Q: What is the target, and where does the binder sit?

A: It is a transcriptional regulator of the ArsR family. The site is a largely helical surface, with nonpolar side chains flanked by charged ones.

Q: The target sequence is: MQEQDYRITLDGVPVEEDSIEAVCRSLKAASHPLRLKIMCLLKNTDMTVQEIVDHVGTTQSNVSQHLAIMRDKGLLLSSKVSNRVYYRLSDSHVALLDACSPLK

The starting minibinder is: NRYIRRIRRTLELAETLLDILEEEVEELSEEEREDVEAFEILFRIEERLFRRIERKGIDSERVLEAVLDAFTHFLDTLTDYYERVERKAAQ

Folding the sequences together gives this model.
Amino acid sequence: MQEQDYRITLDGVPVEEDSIEAVCRSLKAASHPLRLKIMCLLKNTDMTVQEIVDHVGTTQSNVSQHLAIMRDKGLLLSSKVSNRVYYRLSDSHVALLDACSPLK
Amino acid sequence: NRYIRRIRRTLELAETLLDILEEEVEELSEEEREDVEAFEILFRIEERLFRRIERKGIDSERVLEAVLDAFTHFLDTLTDYYERVERKAAQ
């Protein structure tokens, strides 16, 4: 139980009680239209802030604030490649995004 | 179980708000339509989680309370959004 807080998905994966609480934390962090849109964009690709802004159509400041929230809550990871910062979804939340197919 | 009933009622209220927004889709801006679609995705995830909880017979108060808290947070967010959309349309 102790190391499995973020490994469980809703579909096709065992859901233990501790895993449900982790899913609930992720749902609270994703319960915002812009944050869900960002998660759907990052489903299969890493993106910089500017690339995300180009897709969602709001300000860079607004996108950056949501990215910080999502990263602090464990939904996102960031990495620096050369002089650019790329964001990607943490692996523990990928199955939450199987439901994002309609947004593409 | 009191948590199960509250969770179900919370989902029913969220579904009702989403149904209303979807019936008003022609009055929504393109941005608002995208927001409603995002809320629908979140609702479907919550519905699937709840069905899993029921199917597995999970009755832990700690777990059900966490579920209720997350679903209530979603409902509160959706309600605030709905009120903003309706207030704007009335102007």

How do they meet?

A: The binder's second helix lies against target residues including L27, P33 and L36, and its third against I20, C24 and K28. All structures and binding effects here come from computer prediction, not laboratory measurement.

Q: In round one, does E to Q at position 34 favour binding or disfavour it?

A: Neither, the prediction suggests. Both side chains only graze target K37 from the second helix, so the charge probably contributes little. The starting design remains the parent sequence.

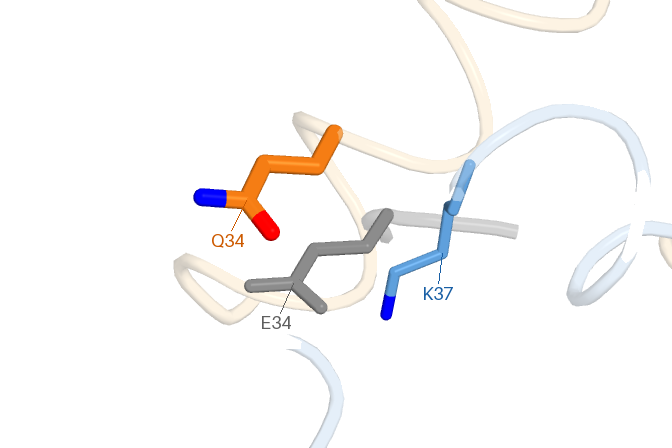
E to Q at position 34 near target K37, with the old side chain gray, the new one orange and target residues blue. Dashes in these pictures mark polar contacts in a single prediction; the text follows the consensus of the predictions, so the two can differ.

Q: Is I to R at position 45 an upgrade?

A: No, a predicted downgrade. The isoleucine nestles among target L10, L27, L96 and A99, whereas arginine lies against D98. The pose shifts, and binder D35 loses its salt bridge to target K37. This greasy patch probably suits a charged group badly.

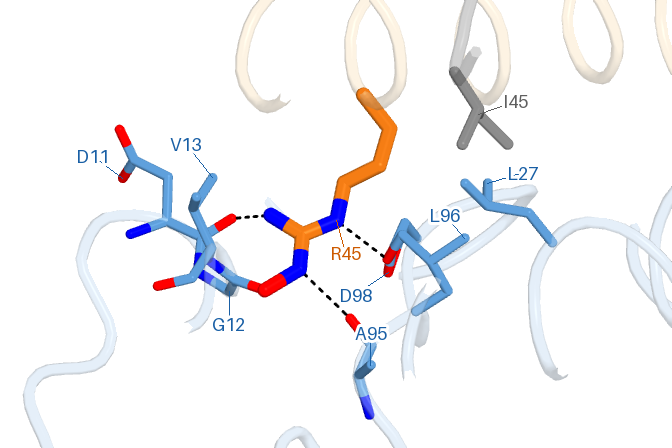
I to R at position 45, with target L27, L96 and D98.

Q: How do E to V at position 31, D to S at position 35 and R to F at position 48 look for binding?

A: Poor; predicted binding deteriorates. Binder V31 and S35 keep no steady contact, giving up a light touch and a salt bridge at target K37. F48 finds target L10 and V13, where arginine only brushed A99. No single replacement can be blamed.

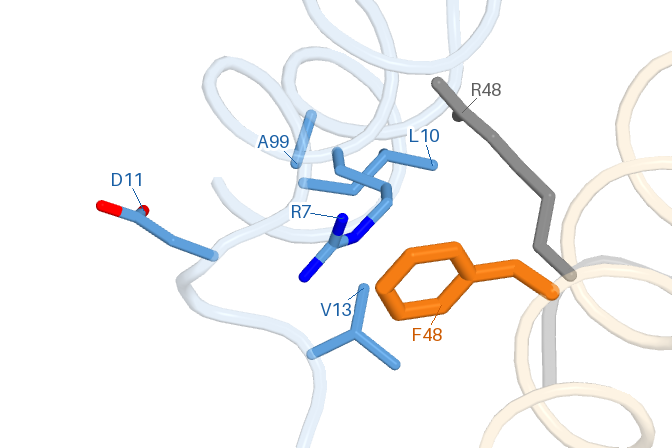
R to F at position 48, with target L10, V13 and A99.

Q: L to T at position 42, A to V at position 66 and D to Q at position 69: good idea or bad idea?

A: Bad idea; modelled binding drops. The leucine rests on target A30, S31 and L36, but the smaller, more polar threonine only skims L27 and L36. Binder Q69 loses the salt bridge to target K28. These losses may outweigh V66's closer fit against target E21 and C24.

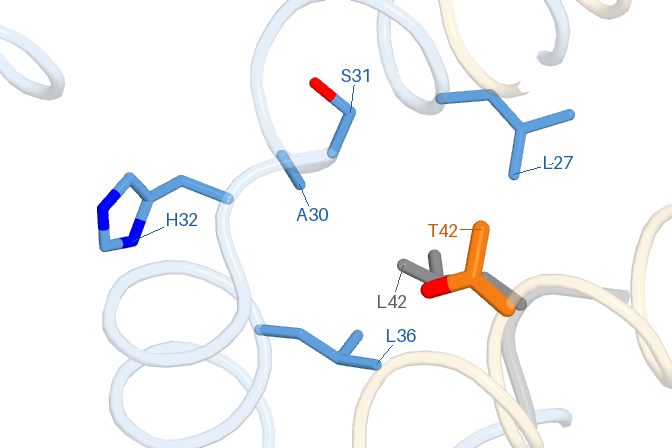
L to T at position 42, with target L27, A30, S31 and L36.

Q: Do L to I at position 42, I to S at position 45 and V to M at position 63 favour binding or disfavour it?

A: They disfavour it, by prediction. Binder I42 keeps target S31 and L36, and M63 keeps the valine's partners, E17 and I20. S45, however, hardly reaches target L27 and abandons the rest of its nonpolar patch, making it the likeliest cause.

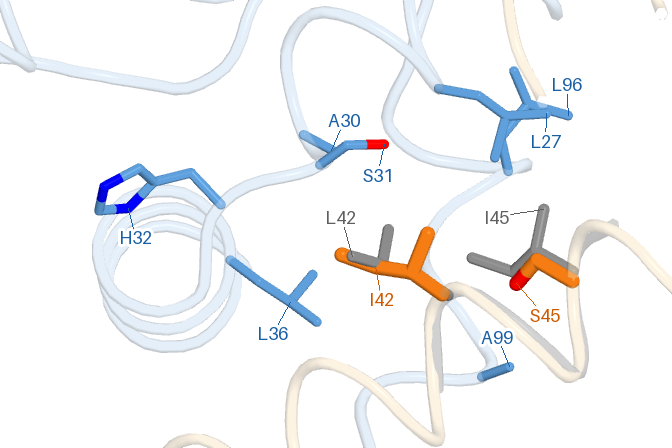
L to I at position 42 and I to S at position 45, with target L27, S31, L36 and A99.

Q: Are A to D at position 38, F to W at position 39 and R to Y at position 62 an upgrade?

A: No, a computed downgrade. Binder D38 puts a charge against target L36, where alanine sat, while W39 keeps P33 and adds H32. In the third helix, Y62 trades salt bridges with target D18 and E21 for a hydrogen bond to E21. Either change in charge could be costly.

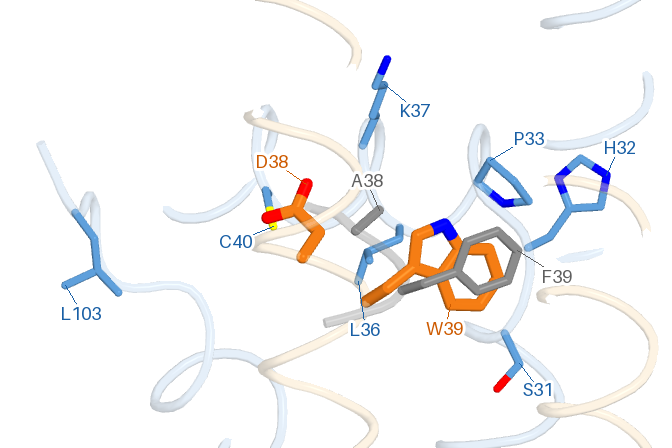
A to D at position 38 and F to W at position 39, with target H32, P33 and L36.

Q: How do L to V at position 42, R to S at position 52 and A to I at position 70 look?

A: Very poor; predicted binding deteriorates sharply. The complex cannot be placed reliably, so there are no new contacts to read. In the parent sequence, R52 hydrogen-bonds to the backbone of target L10 and V13, and A70 fits against C24 and K28. Serine may be too short, or isoleucine too bulky.

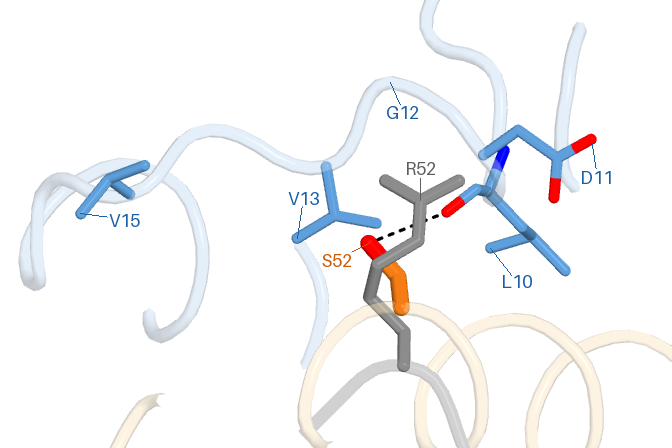
R to S at position 52, with target L10, V13 and V15.

Q: A to W at position 38, F to M at position 39 and H to E at position 73: good idea or bad?

A: Neither, really. Predicted binding holds steady. Binder W38 spreads beyond target L36 to P33, K37, C40 and L103, and M39 stays on P33. Binder E73 keeps target K28 and adds a salt bridge to target K73. The contacts do not explain the lack of gain, and the parent sequence stays.

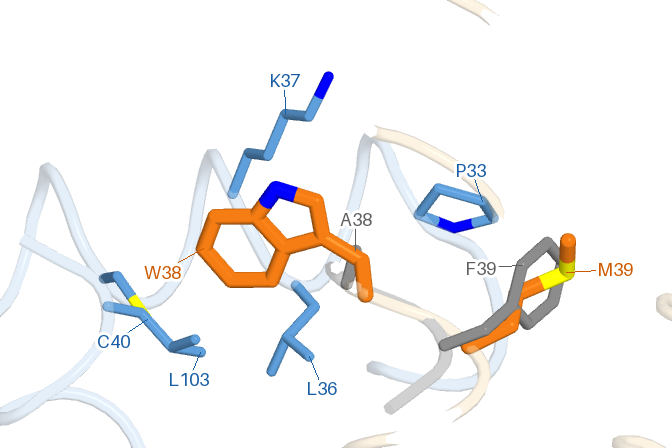
A to W at position 38 and F to M at position 39, with target P33, L36 and C40.

Q: Does F to Y at position 39 favour binding or disfavour it?

A: Neither, in the model. Either ring rests on target P33, and the added hydroxyl finds no partner on the target.

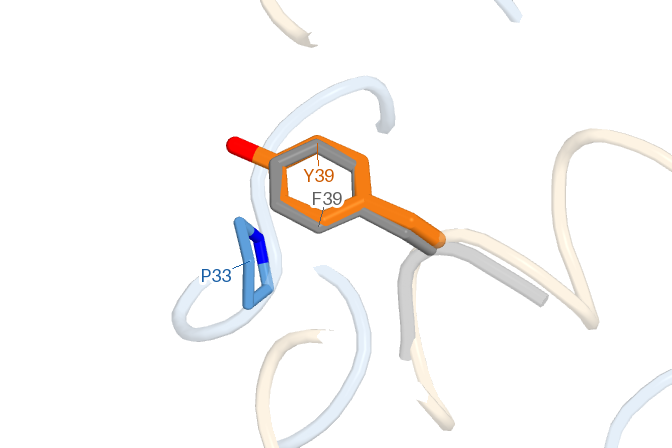
F to Y at position 39, with target P33.

Q: Are L to K at position 42, S to A at position 60 and F to W at position 74 an upgrade?

A: No, a large predicted downgrade. Binder K42 brings a charge against target L27 and L36, perhaps the main cost. W74, where phenylalanine just brushed target S31, presses on L27 and A30 through H32 and hydrogen-bonds to L27's backbone, so crowding is also possible. Loop position 60 only grazes target E17 either way.

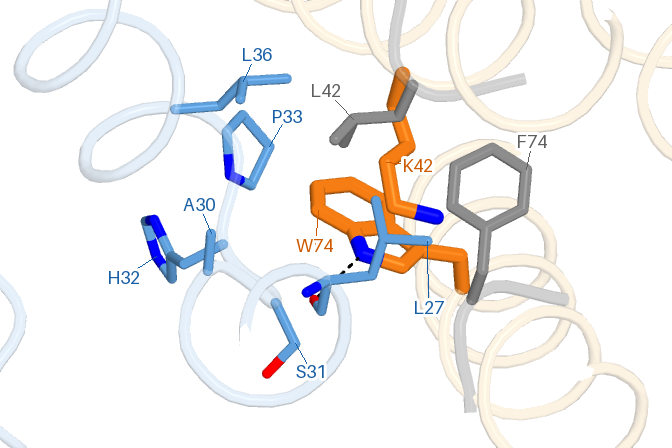
L to K at position 42 and F to W at position 74, with target L27, S31, H32 and L36.

Q: How does D to E at position 35 look for binding?

A: Unremarkable, with computed binding about unchanged. The longer acid leaves the salt bridge with target K37 and rests on C40, suggesting that bridge is dispensable.

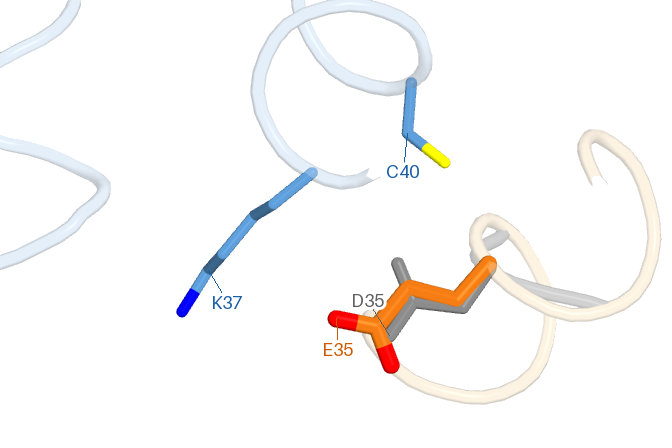
D to E at position 35, with target K37 and C40 and the old binder laid onto the new pose.

Q: H to T at position 73: good idea or bad?

A: Neither; expected binding holds steady. Threonine leans on target K28 as histidine does, so a ring seems unnecessary.

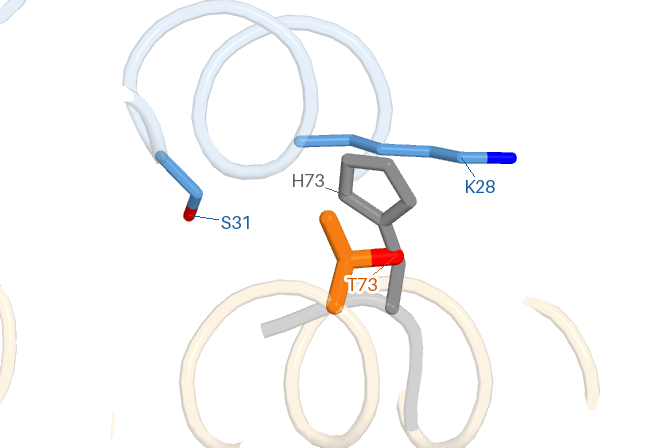
H to T at position 73, with target K28 and S31.

Q: Does R to Y at position 48 favour binding or disfavour it?

A: Neither, the model suggests. Tyrosine swaps a faint touch on target A99 for contact with C100, while binder R52 loses its hydrogen bond to target V13. The starting design is still the parent sequence.

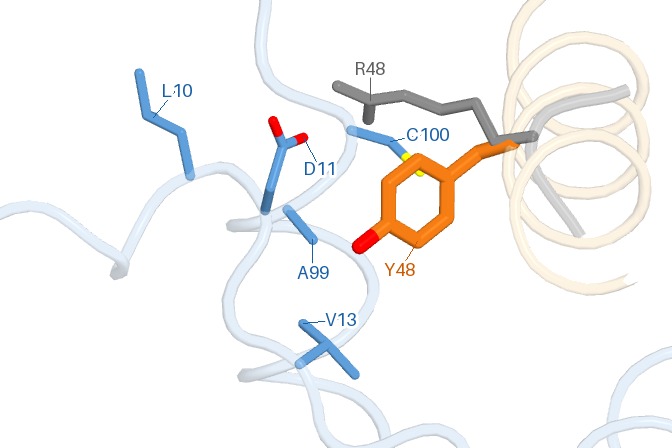
R to Y at position 48, with target V13, A99 and C100.

Q: Are E to R at position 37, L to Y at position 49 and H to D at position 73 an upgrade?

A: Yes, a predicted upgrade, and all three enter the parent sequence. Where leucine meets only target I20, Y49 also reaches L10, V13, V15 and V23 and hydrogen-bonds to the backbone of P14. Binder R37 lies against target Y6 and hydrogen-bonds to it, where glutamate had no steady partner. D73 stays on target K28. Tyrosine's mix of nonpolar ring and polar tip plausibly helps, but its share is not isolated.

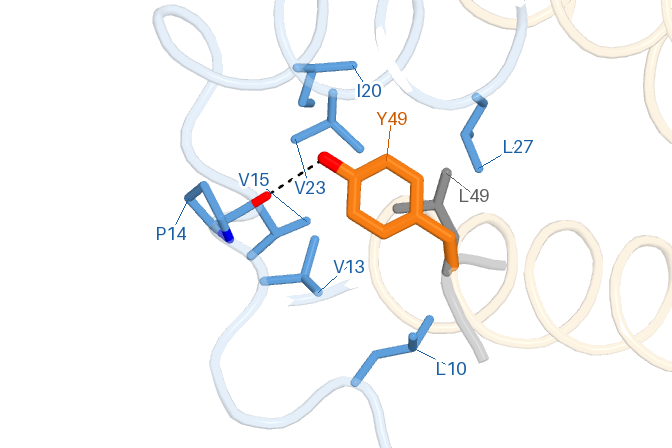
L to Y at position 49, with target L10, V13, P14, V15, I20 and V23.

Q: How does L to I at position 42 look on this parent sequence?

A: Promising: predicted binding improves, and the replacement is kept. Isoleucine holds target S31 and H32 but lets go of L36, so the contacts do not explain the gain. It does strengthen the suspicion that serine at binder position 45 was the trouble in round five.

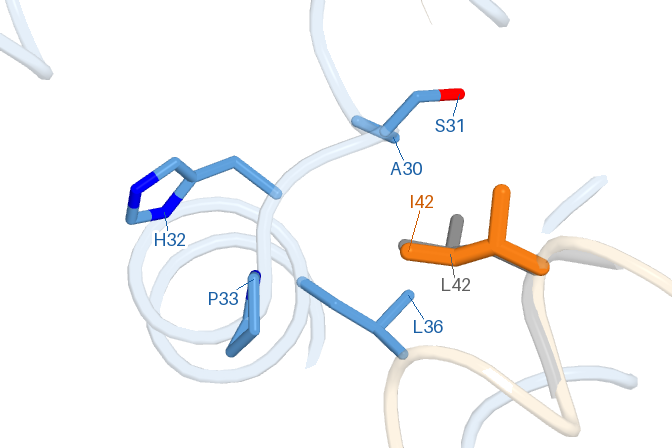
L to I at position 42, with target S31, H32 and L36.

Q: E to D at position 22: good idea or bad?

A: Neither, really; modelled binding holds steady. From the first helix, glutamate touches target M1 and hydrogen-bonds to its backbone. The shorter aspartate loses both, apparently at little cost. The parent sequence keeps E22.

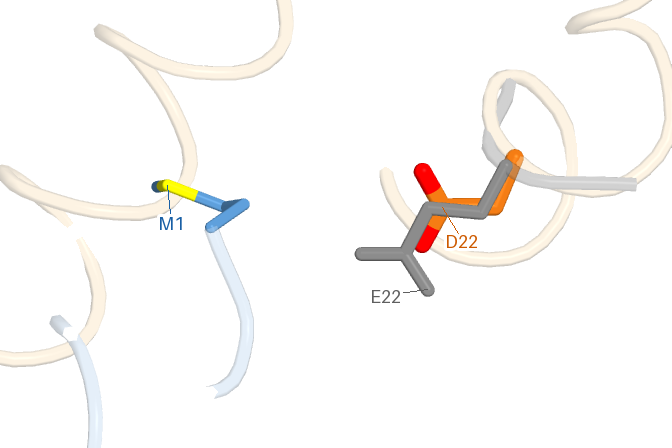
E to D at position 22, with target M1.

Q: Which design comes out best overall?

A: The one from round fifteen, carrying R37, I42, Y49 and D73. It has a confidently modelled interface and is predicted to bind far better than the start.

Its sequence is: NRYIRRIRRTLELAETLLDILEEEVEELSEEEREDVRAFEIIFRIEERYFRRIERKGIDSERVLEAVLDAFTDFLDTLTDYYERVERKAAQ

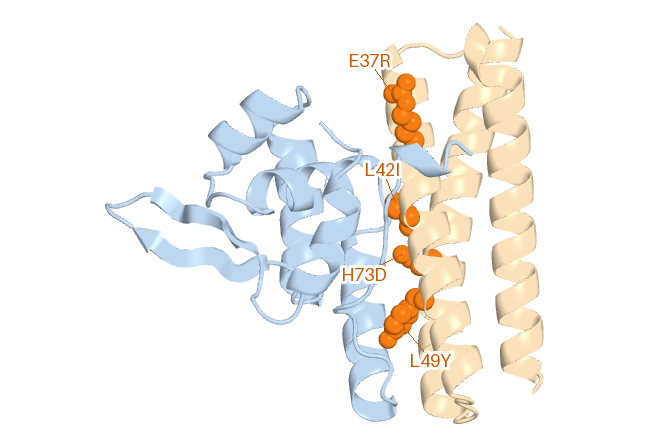
The final complex, with the target pale blue, the binder pale orange and side chains that differ from the start as orange spheres.

Q: What does this target want from a binder?

A: The predictions favour a nonpolar core on the binder's second helix: isoleucine at 41 against target Y6, L36 and A99, at 42 against S31 and H32, and at 45 against I8 and A99. They favour tyrosine at 49 and arginine at 52, which both cover and hydrogen-bond to the target's loop from L10 to V15. Arginine at 37 accompanies the gain, though its contact with target Y6 does not persist.

On the third helix, the favoured design sets compact V63, V67 and A70 against target I20 and C24, with R62 and D69 pairing with target E21 and K28. Binder positions 22, 34, 35, 39, 48 and 73 appear tolerant.

The predictions argue against charged or small polar residues at binder positions 42 and 45. Less certainly, since these replacements come only in groups, they argue against an acid at 38, a short side chain at 52, added bulk at 70 or 74, and removing the charges at 62 and 69.